# Side-chain changes in a minibinder against the thioesterase YigI

The target is the medium/long-chain acyl-CoA thioesterase YigI from Gammaproteobacteria.

Target sequence: MSEVDEFLPEIRQAVIDFMNRVPFNKLVGFTLTEITPDKVCLTLPMRPDLVGNFITGILHGGVISSMIDVAGGAMSLVGAFRNLEHLPLEERVLRLSKIGTIDLRIDYLRPGRGERFDVTATLLRAGNKVAVTRAEFFNDQGELCAVGTGTYLCG

Starting binder, the first baseline: SEDDIDYDMPGYFLKFLLLTFQILTTKSKKKKQKAKERLERLIKKLRKKSKLAADILMDIYEKVMAKQ

Here is the predicted structure of the unmutated complex.
Amino acid sequence: MSEVDEFLPEIRQAVIDFMNRVPFNKLVGFTLTEITPDKVCLTLPMRPDLVGNFITGILHGGVISSMIDVAGGAMSLVGAFRNLEHLPLEERVLRLSKIGTIDLRIDYLRPGRGERFDVTATLLRAGNKVAVTRAEFFNDQGELCAVGTGTYLCG
Amino acid sequence: SEDDIDYDMPGYFLKFLLLTFQILTTKSKKKKQKAKERLERLIKKLRKKSKLAADILMDIYEKVMAKQ
């Protein structure tokens, strides 16, 4: 069963719809725009409630870190699911249900200025028990505002 | 049995996705119906823990099926 290698549009849309209904994701206001075997993308429209430094009007660093974490977690789940696809359904579900963030390292490179922000996460390593991801966080002018490396328990 | 497994939310969503994928792709009417019954049981179990989560998954399922 190679469901991850062949994302049906309906399944991709179901994941997008679910992610967009998670209460925290709704609170912050980001949405999942793409999920493939190779990458996960989130987008965030800027609004006043997201400002961290209210003198300069820049995006709160905590918003950046939460989006990097969510994108990395989703990418890790995709990677882990592929590694376990030969196992029985119930065993696969049990192992993947325990996915969680072990560590995040984030370098904030440029102030988060813009009307829209995007993060892309990719898989650096898909081990049996630990996945490592890279995320890149951009503003709507294509400037790289932050990079992150995430380590996730995934098996 | 799967009815005894105490999933957390990622586990419920993952199993929901896998069962929905089976419903969409299997050609056997018997296997498709069995997957639908498993999905129904999964949602019933989830609803005991969280009505919100169960409602979200059911709404998503209905949207997926409406596109068939």

All structures and binding outcomes here are computed predictions, with no experimental measurement behind them.

## Leu24→Glu

The Leu24→Glu candidate and the baseline are predicted to bind about equally: true or false? False; the candidate is predicted to bind worse.

Binder Leu24, in helix 1, only grazes target Leu8 and Glu10. Glutamate puts a negative charge near that same Glu10, so repulsion is a likely cause. Binder Asp8 also loses contact with target Ser97. Leu24 stays.

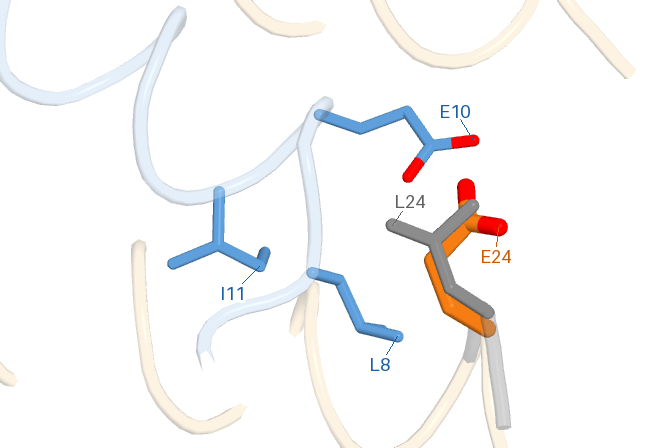
Leu24→Glu near target Leu8, Glu10 and Ile11, with the old side chain gray, the new one orange and target residues blue. Only one of the repeated predictions is pictured each time, with dashes for its possible hydrogen bonds; the text goes by what most predictions agree on, which may be fewer bonds.

## Phe13→Val and Ile56→Gln

What happens to binding when the binder carries Phe13→Val and Ile56→Gln? It is predicted to deteriorate sharply.

In the baseline, Phe13 of helix 1 rests against target Val15 and Phe18, and Ile56 of helix 3 against target Arg21. The candidate cannot be placed reliably on the target. Shrinking one nonpolar side chain and making the other polar plausibly undermines the packing, though their effects cannot be separated. Neither is kept.

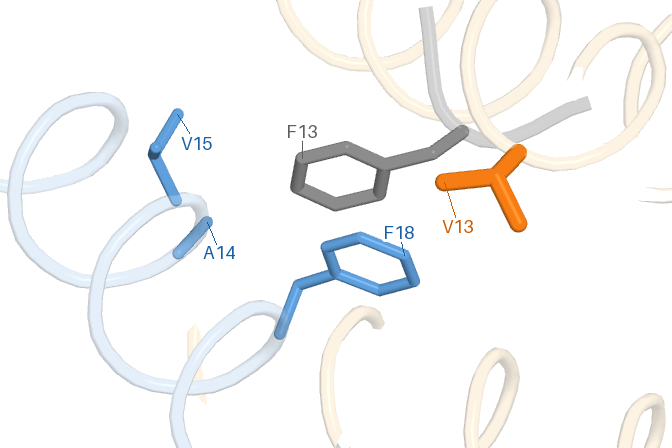
Phe13→Val beside target Ala14, Val15 and Phe18.

## Ile60→Ser

What is the verdict on Ile60→Ser? Strongly detrimental to predicted binding.

Binder Ile60, in helix 3, nestles against Ala14, Asp17 and Phe18 on a target helix. With serine, no dependable complex emerges. A small polar side chain probably cannot cover this patch, and since the change stands alone, it marks Ile60 as a likely anchor. The baseline holds.

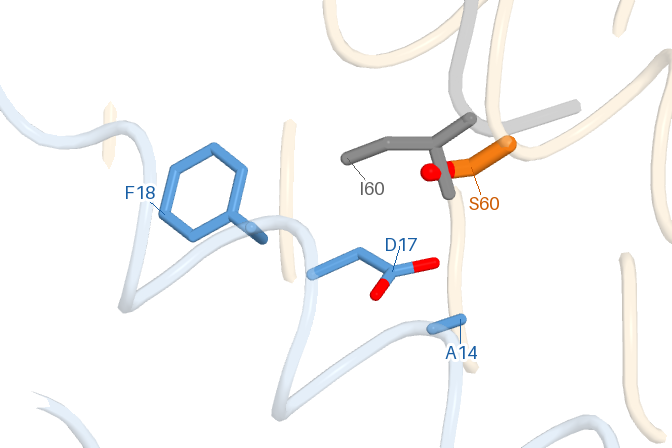
Ile60→Ser beside target Ala14, Asp17 and Phe18.

## Leu18→Met

Does the binder bind better with Leu18→Met? Yes, it is predicted to.

Binder Leu18, in helix 1, contacts target Phe81 and Leu89, whereas methionine lies along target Leu89, Glu90 and Val93. Its flexible, unbranched chain may follow this surface more closely. The gain comes despite lost contacts, including the salt bridge from binder Lys15 to target Glu90. This candidate becomes the baseline.

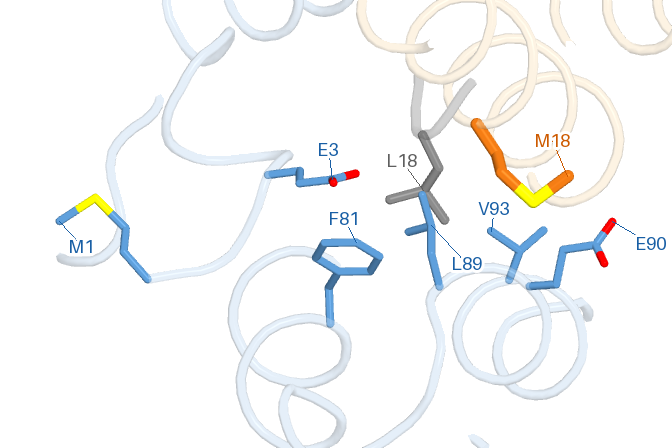
Leu18→Met among target Phe81, Leu89, Glu90 and Val93.

## Ser1→Leu, Lys15→Phe, Phe21→Arg and Ile56→Gln

Would a candidate with these four changes bind more weakly than the baseline, or more strongly? Far more weakly, the prediction says.

Binder Phe21, in helix 1, touches target Glu3, Val4, Phe7, Ile11 and Leu89. Arginine retains only Ile11 and adds a hydrogen bond to the backbone of target Asp5. Binder Gln56 hydrogen-bonds to target Arg21, binder Phe15 adds contact with target Leu89, and position 1 remains unengaged. The binder also shifts as a whole, so no single change can be blamed, and none is kept.

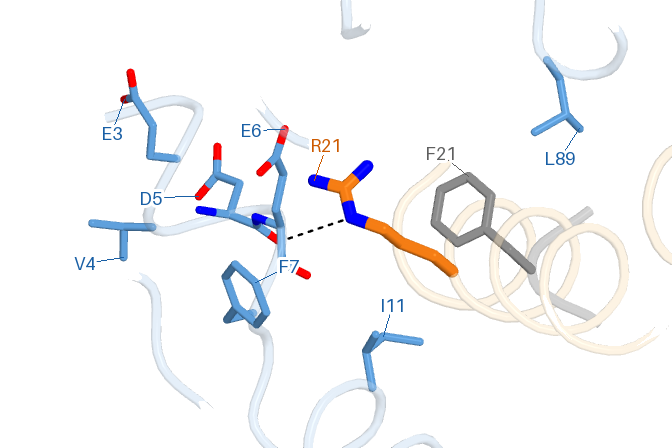
Phe21→Arg near target Glu3, Val4, Asp5, Phe7, Ile11 and Leu89.

## Asp8→Leu, Phe16→Trp, Phe21→Glu and Leu39→Ile

These four changes leave predicted binding about equal to the baseline's: true or false? False; the candidate is predicted to bind better.

Binder Leu8, in the opening loop, meets target Ser97, and the larger ring of Trp16, in helix 1, reaches target Ala14. Neither position has a stable contact in the baseline. Binder Glu21 keeps only target Ile11 of phenylalanine's partners, while position 39, in helix 2, stays off the interface. Binder Tyr7 also gains a hydrogen bond to target Glu90. Added packing may explain the gain, but the credit belongs to the set, and all four enter the baseline.

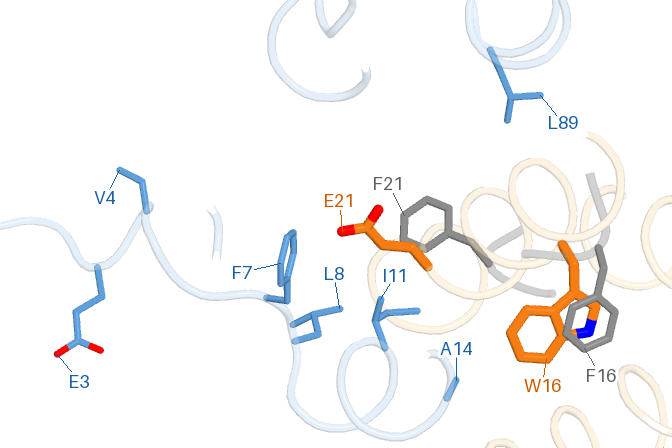
Phe21→Glu and Phe16→Trp near target Phe7, Ile11, Ala14 and Leu89.

## Glu21→Val

What happens to binding with Glu21→Val? It is expected to deteriorate.

Both side chains lean on target Ile11, so the local contacts do not explain the drop. The cause may be indirect, since binder Leu24 parts from target Glu10 and binder Ile56 from target Phe18. Glu21 stays.

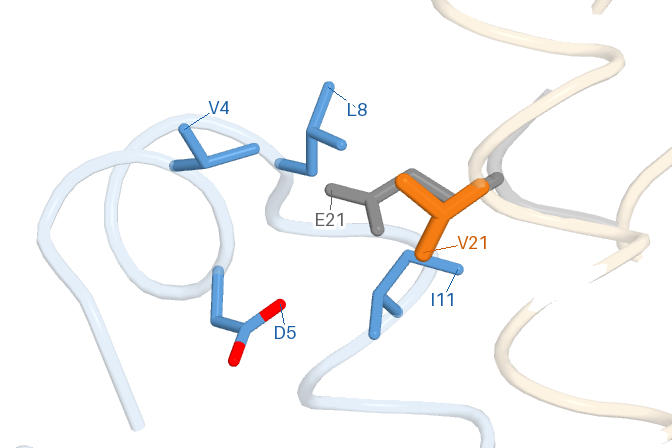
Glu21→Val near target Val4, Asp5, Leu8 and Ile11.

## Glu2→Arg, Phe13→Pro, Leu17→Met and Ile60→Ser

What is the verdict on this combination? Severely detrimental, by prediction.

In the baseline, binder Phe13, Leu17 and Ile60 cover the target helix from Ile11 to Phe18. The candidate has no trustworthy bound arrangement. Proline removes an aromatic ring and tends to disrupt helices, and Ile60→Ser is already very damaging alone in an earlier baseline. Any benefit from replacing binder Glu2, near the like-charged target Glu90, is hidden. All four are discarded.

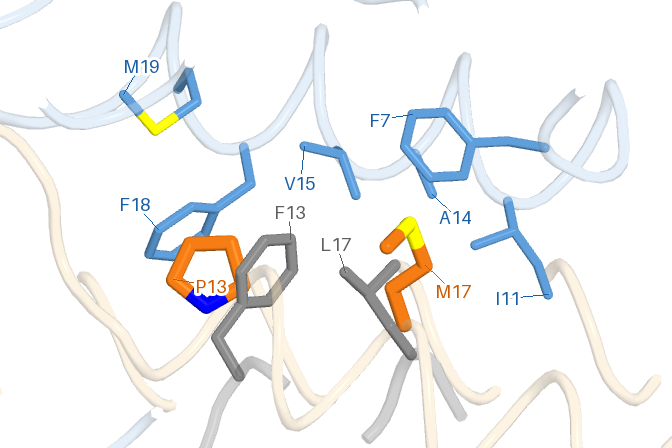
Leu17→Met and Phe13→Pro beside target Ile11, Ala14, Val15 and Phe18.

## Lys34→Glu

Does the binder bind better with Lys34→Glu? No, predicted binding is about the same.

Position 34, in binder helix 2, makes no lasting target contact with either side chain, which probably explains why reversing its charge matters so little. The baseline is unchanged.

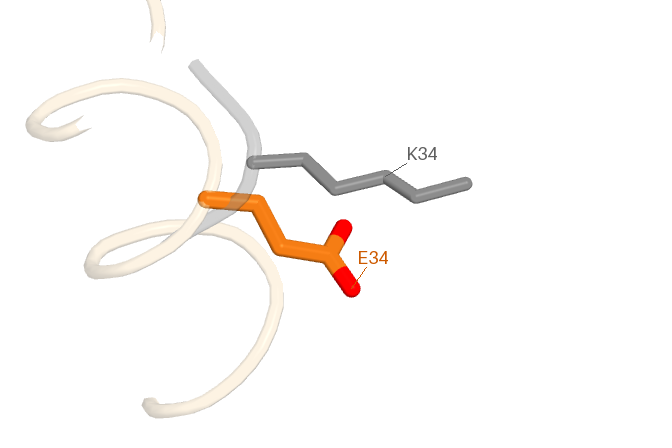
Lys34→Glu, with no target residue close enough to be drawn.

## Thr20→Leu and Lys34→Glu

Would the candidate with Thr20→Leu and Lys34→Glu bind more weakly or more strongly? More strongly, according to the prediction.

Lys34→Glu is neutral alone and still has no target partner, so the gain probably comes from Leu20 in binder helix 1. Threonine and leucine both touch target Ile11, but leucine offers a larger, wholly nonpolar surface that should suit isoleucine better. Both changes are carried forward.

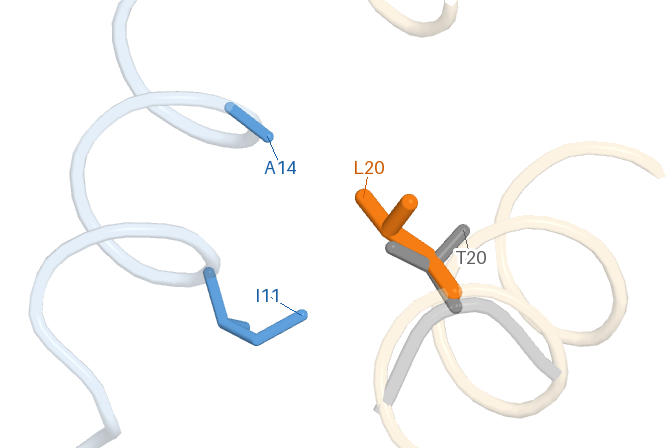
Thr20→Leu beside target Ile11 and Ala14.

## Glu21→Val alongside Leu20

On this new baseline, Glu21→Val leaves predicted binding about equal: true or false? True.

Valine keeps target Ile11 and adds target Glu6 and Phe81. Binder Arg38 gains a salt bridge to target Glu90, while binder Leu24 loses target Glu10. The extra contacts bring no net gain, so Glu21 stays. The same change is harmful in the previous baseline, which suggests that its effect depends on its neighbors.

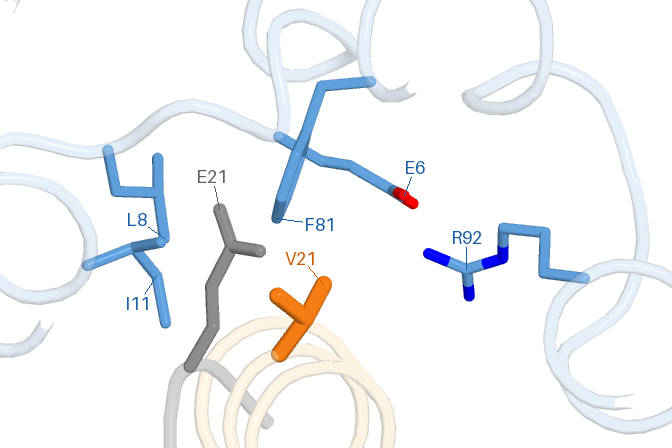
Glu21→Val near target Glu6, Ile11 and Phe81.

## Trp16→Val

What happens to binding when the binder carries Trp16→Val? Modelled binding deteriorates.

Tryptophan reaches target Ala14, and valine, apparently too short, does not. Binder Leu20 also loses its hold on target Ile11, as does binder Pro10 on target Ile99. The large ring may therefore support packing beyond its own contact. Trp16 is retained.

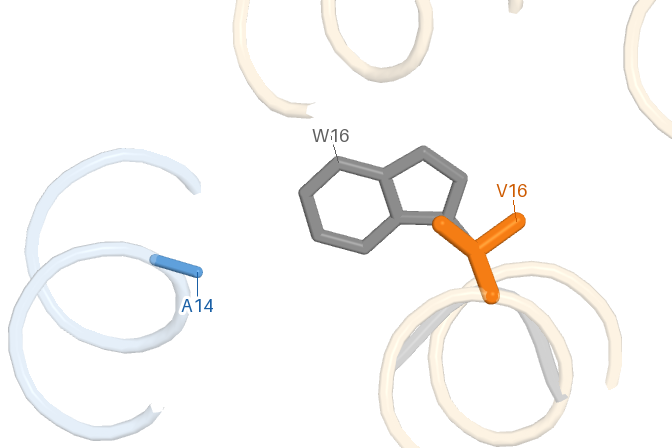
Trp16→Val beside target Ala14.

## Glu21→Trp

What is the verdict on Glu21→Trp? Neutral for predicted binding.

Despite its bulk, tryptophan contacts only target Ile11, just as glutamate does. The salt bridge between binder Arg38 and target Glu90 appears again without a net benefit. In this baseline, position 21 seems to tolerate quite different side chains, and glutamate remains.

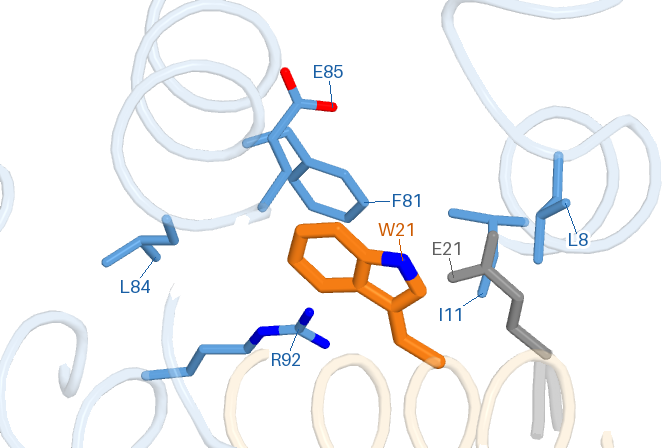
Glu21→Trp near target Leu8, Ile11 and Phe81.

## Leu8→Arg and Ile60→Phe

Does the binder bind better with Leu8→Arg and Ile60→Phe? No, it is predicted to bind far worse.

Binder position 8 only brushes target Ser97 with either residue. At position 60, phenylalanine keeps target Ala14 and Asp17 but trades Phe18 for Glu10 and Gln13. The ring may be too bulky for isoleucine's niche, although a contribution from the arginine cannot be excluded. Neither change is kept.

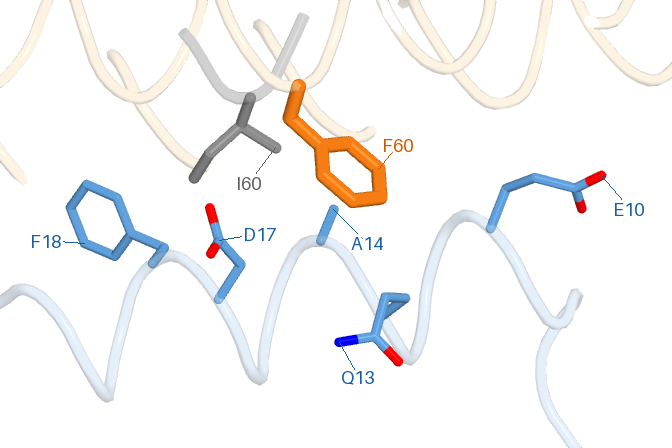
Ile60→Phe beside target Glu10, Gln13, Ala14, Asp17 and Phe18.

## Glu2→His, Met18→Tyr, Glu21→Trp and Arg38→His

Would these four changes make binding weaker or stronger? Weaker is the prediction.

Binder Met18 now sits among target Phe81, Leu89, Arg92 and Val93, and the stiffer tyrosine retains only Leu89. Both histidines give up their predecessors' contact with target Glu90. Since Glu21→Trp is neutral alone, lost packing at position 18 is a plausible cause, though not an isolated one. The baseline stands.

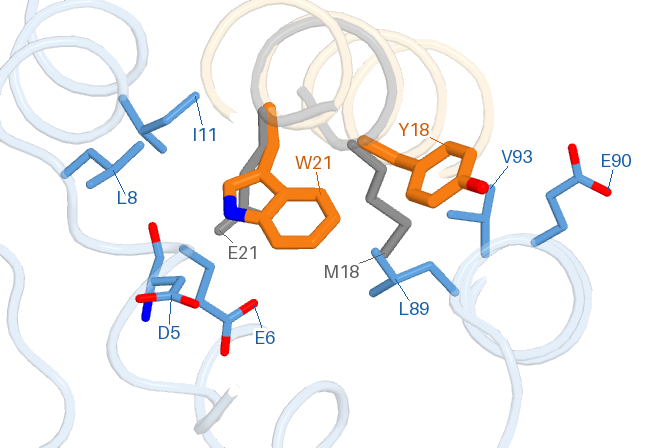
Met18→Tyr and Glu21→Trp near target Ile11, Leu89, Glu90 and Val93.

## Ile5→Val and Leu17→Ile

The candidate with Ile5→Val and Leu17→Ile is expected to bind about as well as the baseline: true or false? True.

In the binder's opening loop, valine loses only glancing contacts with target Glu90 and Leu94. In helix 1, Ile17 keeps target Val15 and adds target Ile11. Both changes preserve nonpolar character, and their effects may be small or may cancel. Neither is adopted.

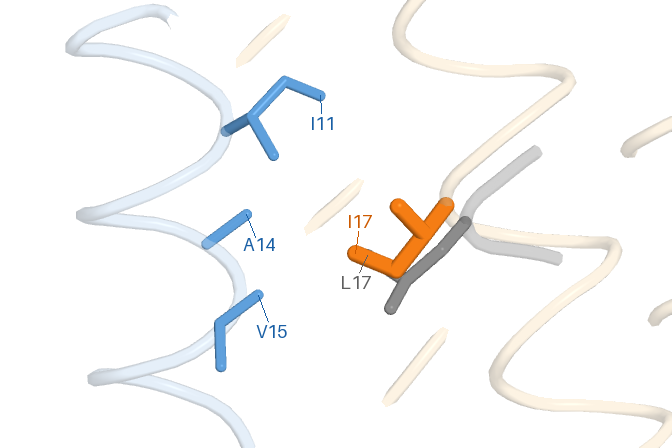
Leu17→Ile beside target Ile11, Ala14 and Val15.

## Lys15→Tyr

What happens to binding with Lys15→Tyr? It is predicted to stay level.

Binder Lys15, in helix 1, forms a salt bridge with target Glu90 and lies against target Val93. Tyrosine keeps Val93 and exchanges the bridge for contact with target Leu89. Binder Tyr7 loses its hydrogen bond to target Glu90, and binder Pro10 leaves target Ile99. The ring's packing may offset these losses. Lys15 stays.

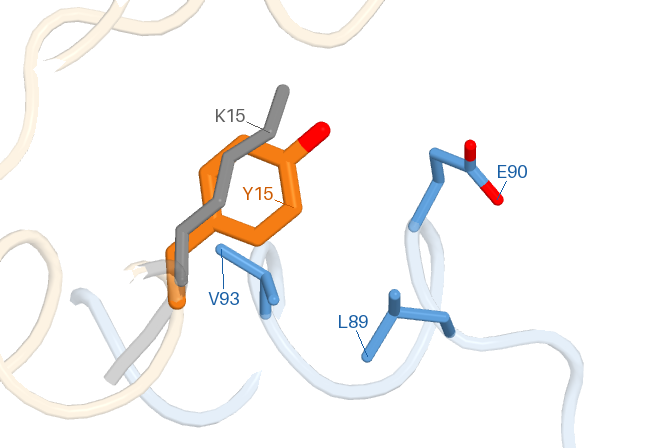
Lys15→Tyr beside target Leu89, Glu90 and Val93.

## Leu20→Gly

What is the verdict on Leu20→Gly? Detrimental to computed binding.

Leucine presses against target Ile11, which glycine scarcely reaches. Glycine also favors helices poorly, so both packing and helix stability may suffer. A new contact between binder Val64 and target Glu10 does not compensate, and Leu20 remains.

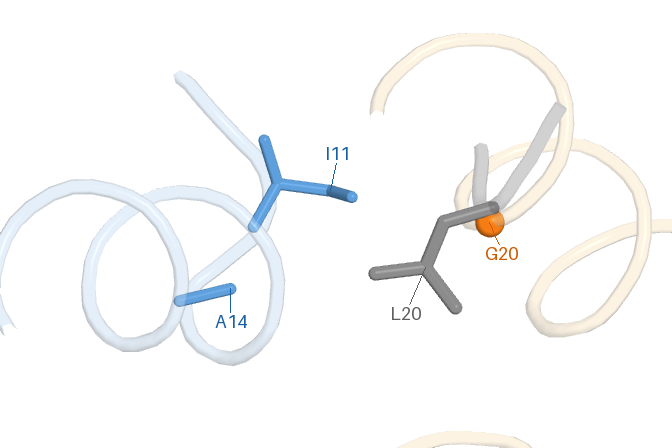
Leu20→Gly beside target Ile11 and Ala14.

## Ile5→Arg, Leu14→Ile, Leu17→Arg and Met18→Glu

Does the binder bind better with these four changes? No, predicted binding is far worse.

In the baseline, binder Leu14 meets target Leu77 and Leu96, Leu17 meets target Val15, and Met18 fills the patch around target Leu89, while Ile5 is peripheral. The candidate finds no convincing position on the target. Placing charges against largely nonpolar surfaces is a likely cause, though no change is tested separately. All are discarded.

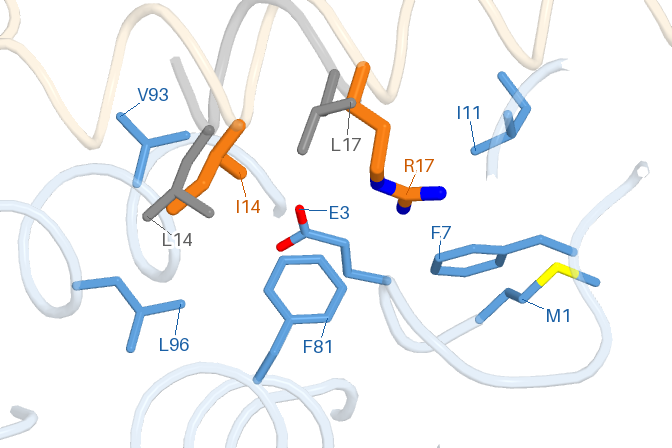
Leu14→Ile and Leu17→Arg near target Ile11, Phe81, Val93 and Leu96.

## What the predictions favor

The best design is the candidate that adds Thr20→Leu and Lys34→Glu to the earlier Asp8→Leu, Phe16→Trp, Leu18→Met, Phe21→Glu and Leu39→Ile. It is predicted to bind far better than the start, and its interface is modelled with confidence.

Final sequence: SEDDIDYLMPGYFLKWLMLLEQILTTKSKKKKQEAKERIERLIKKLRKKSKLAADILMDIYEKVMAKQ

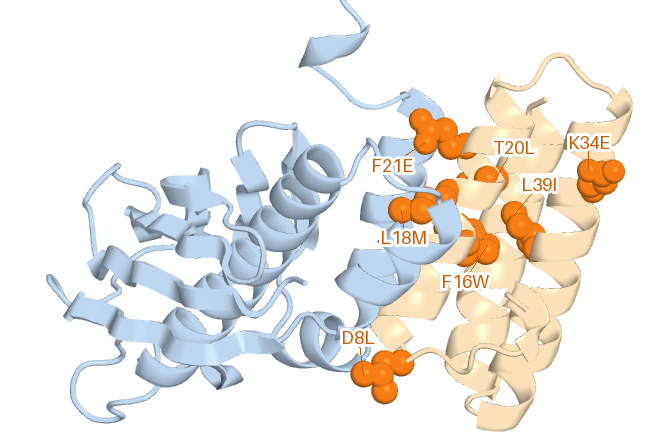
The final complex, with the target pale blue, the binder pale orange and side chains that differ from the start as orange spheres.

The predictions favor nonpolar coverage of two target surfaces. Along target Ile11, Ala14, Val15 and Phe18, the binder does best with an aromatic Phe13, a large Trp16, leucine or isoleucine at 17, Leu20 and a closely fitting Ile60. On the surface containing target Leu77, Phe81, Leu89, Val93 and Leu96, it uses Leu14 and a flexible Met18.

Salt bridges join binder Asp59 to target Arg21 and binder Lys15 to target Glu90, though the latter can be traded for aromatic packing. Binder position 34 accepts either charge, and position 21 is permissive in the final design.

The predictions argue against a negative charge near target Glu10, shrinking binder positions 16 or 20, and serine at 60. On the less direct evidence of combined changes, they also disfavor valine or proline at 13, charges at 17 and 18, glutamine at 56, and aromatic rings at 18 or 60.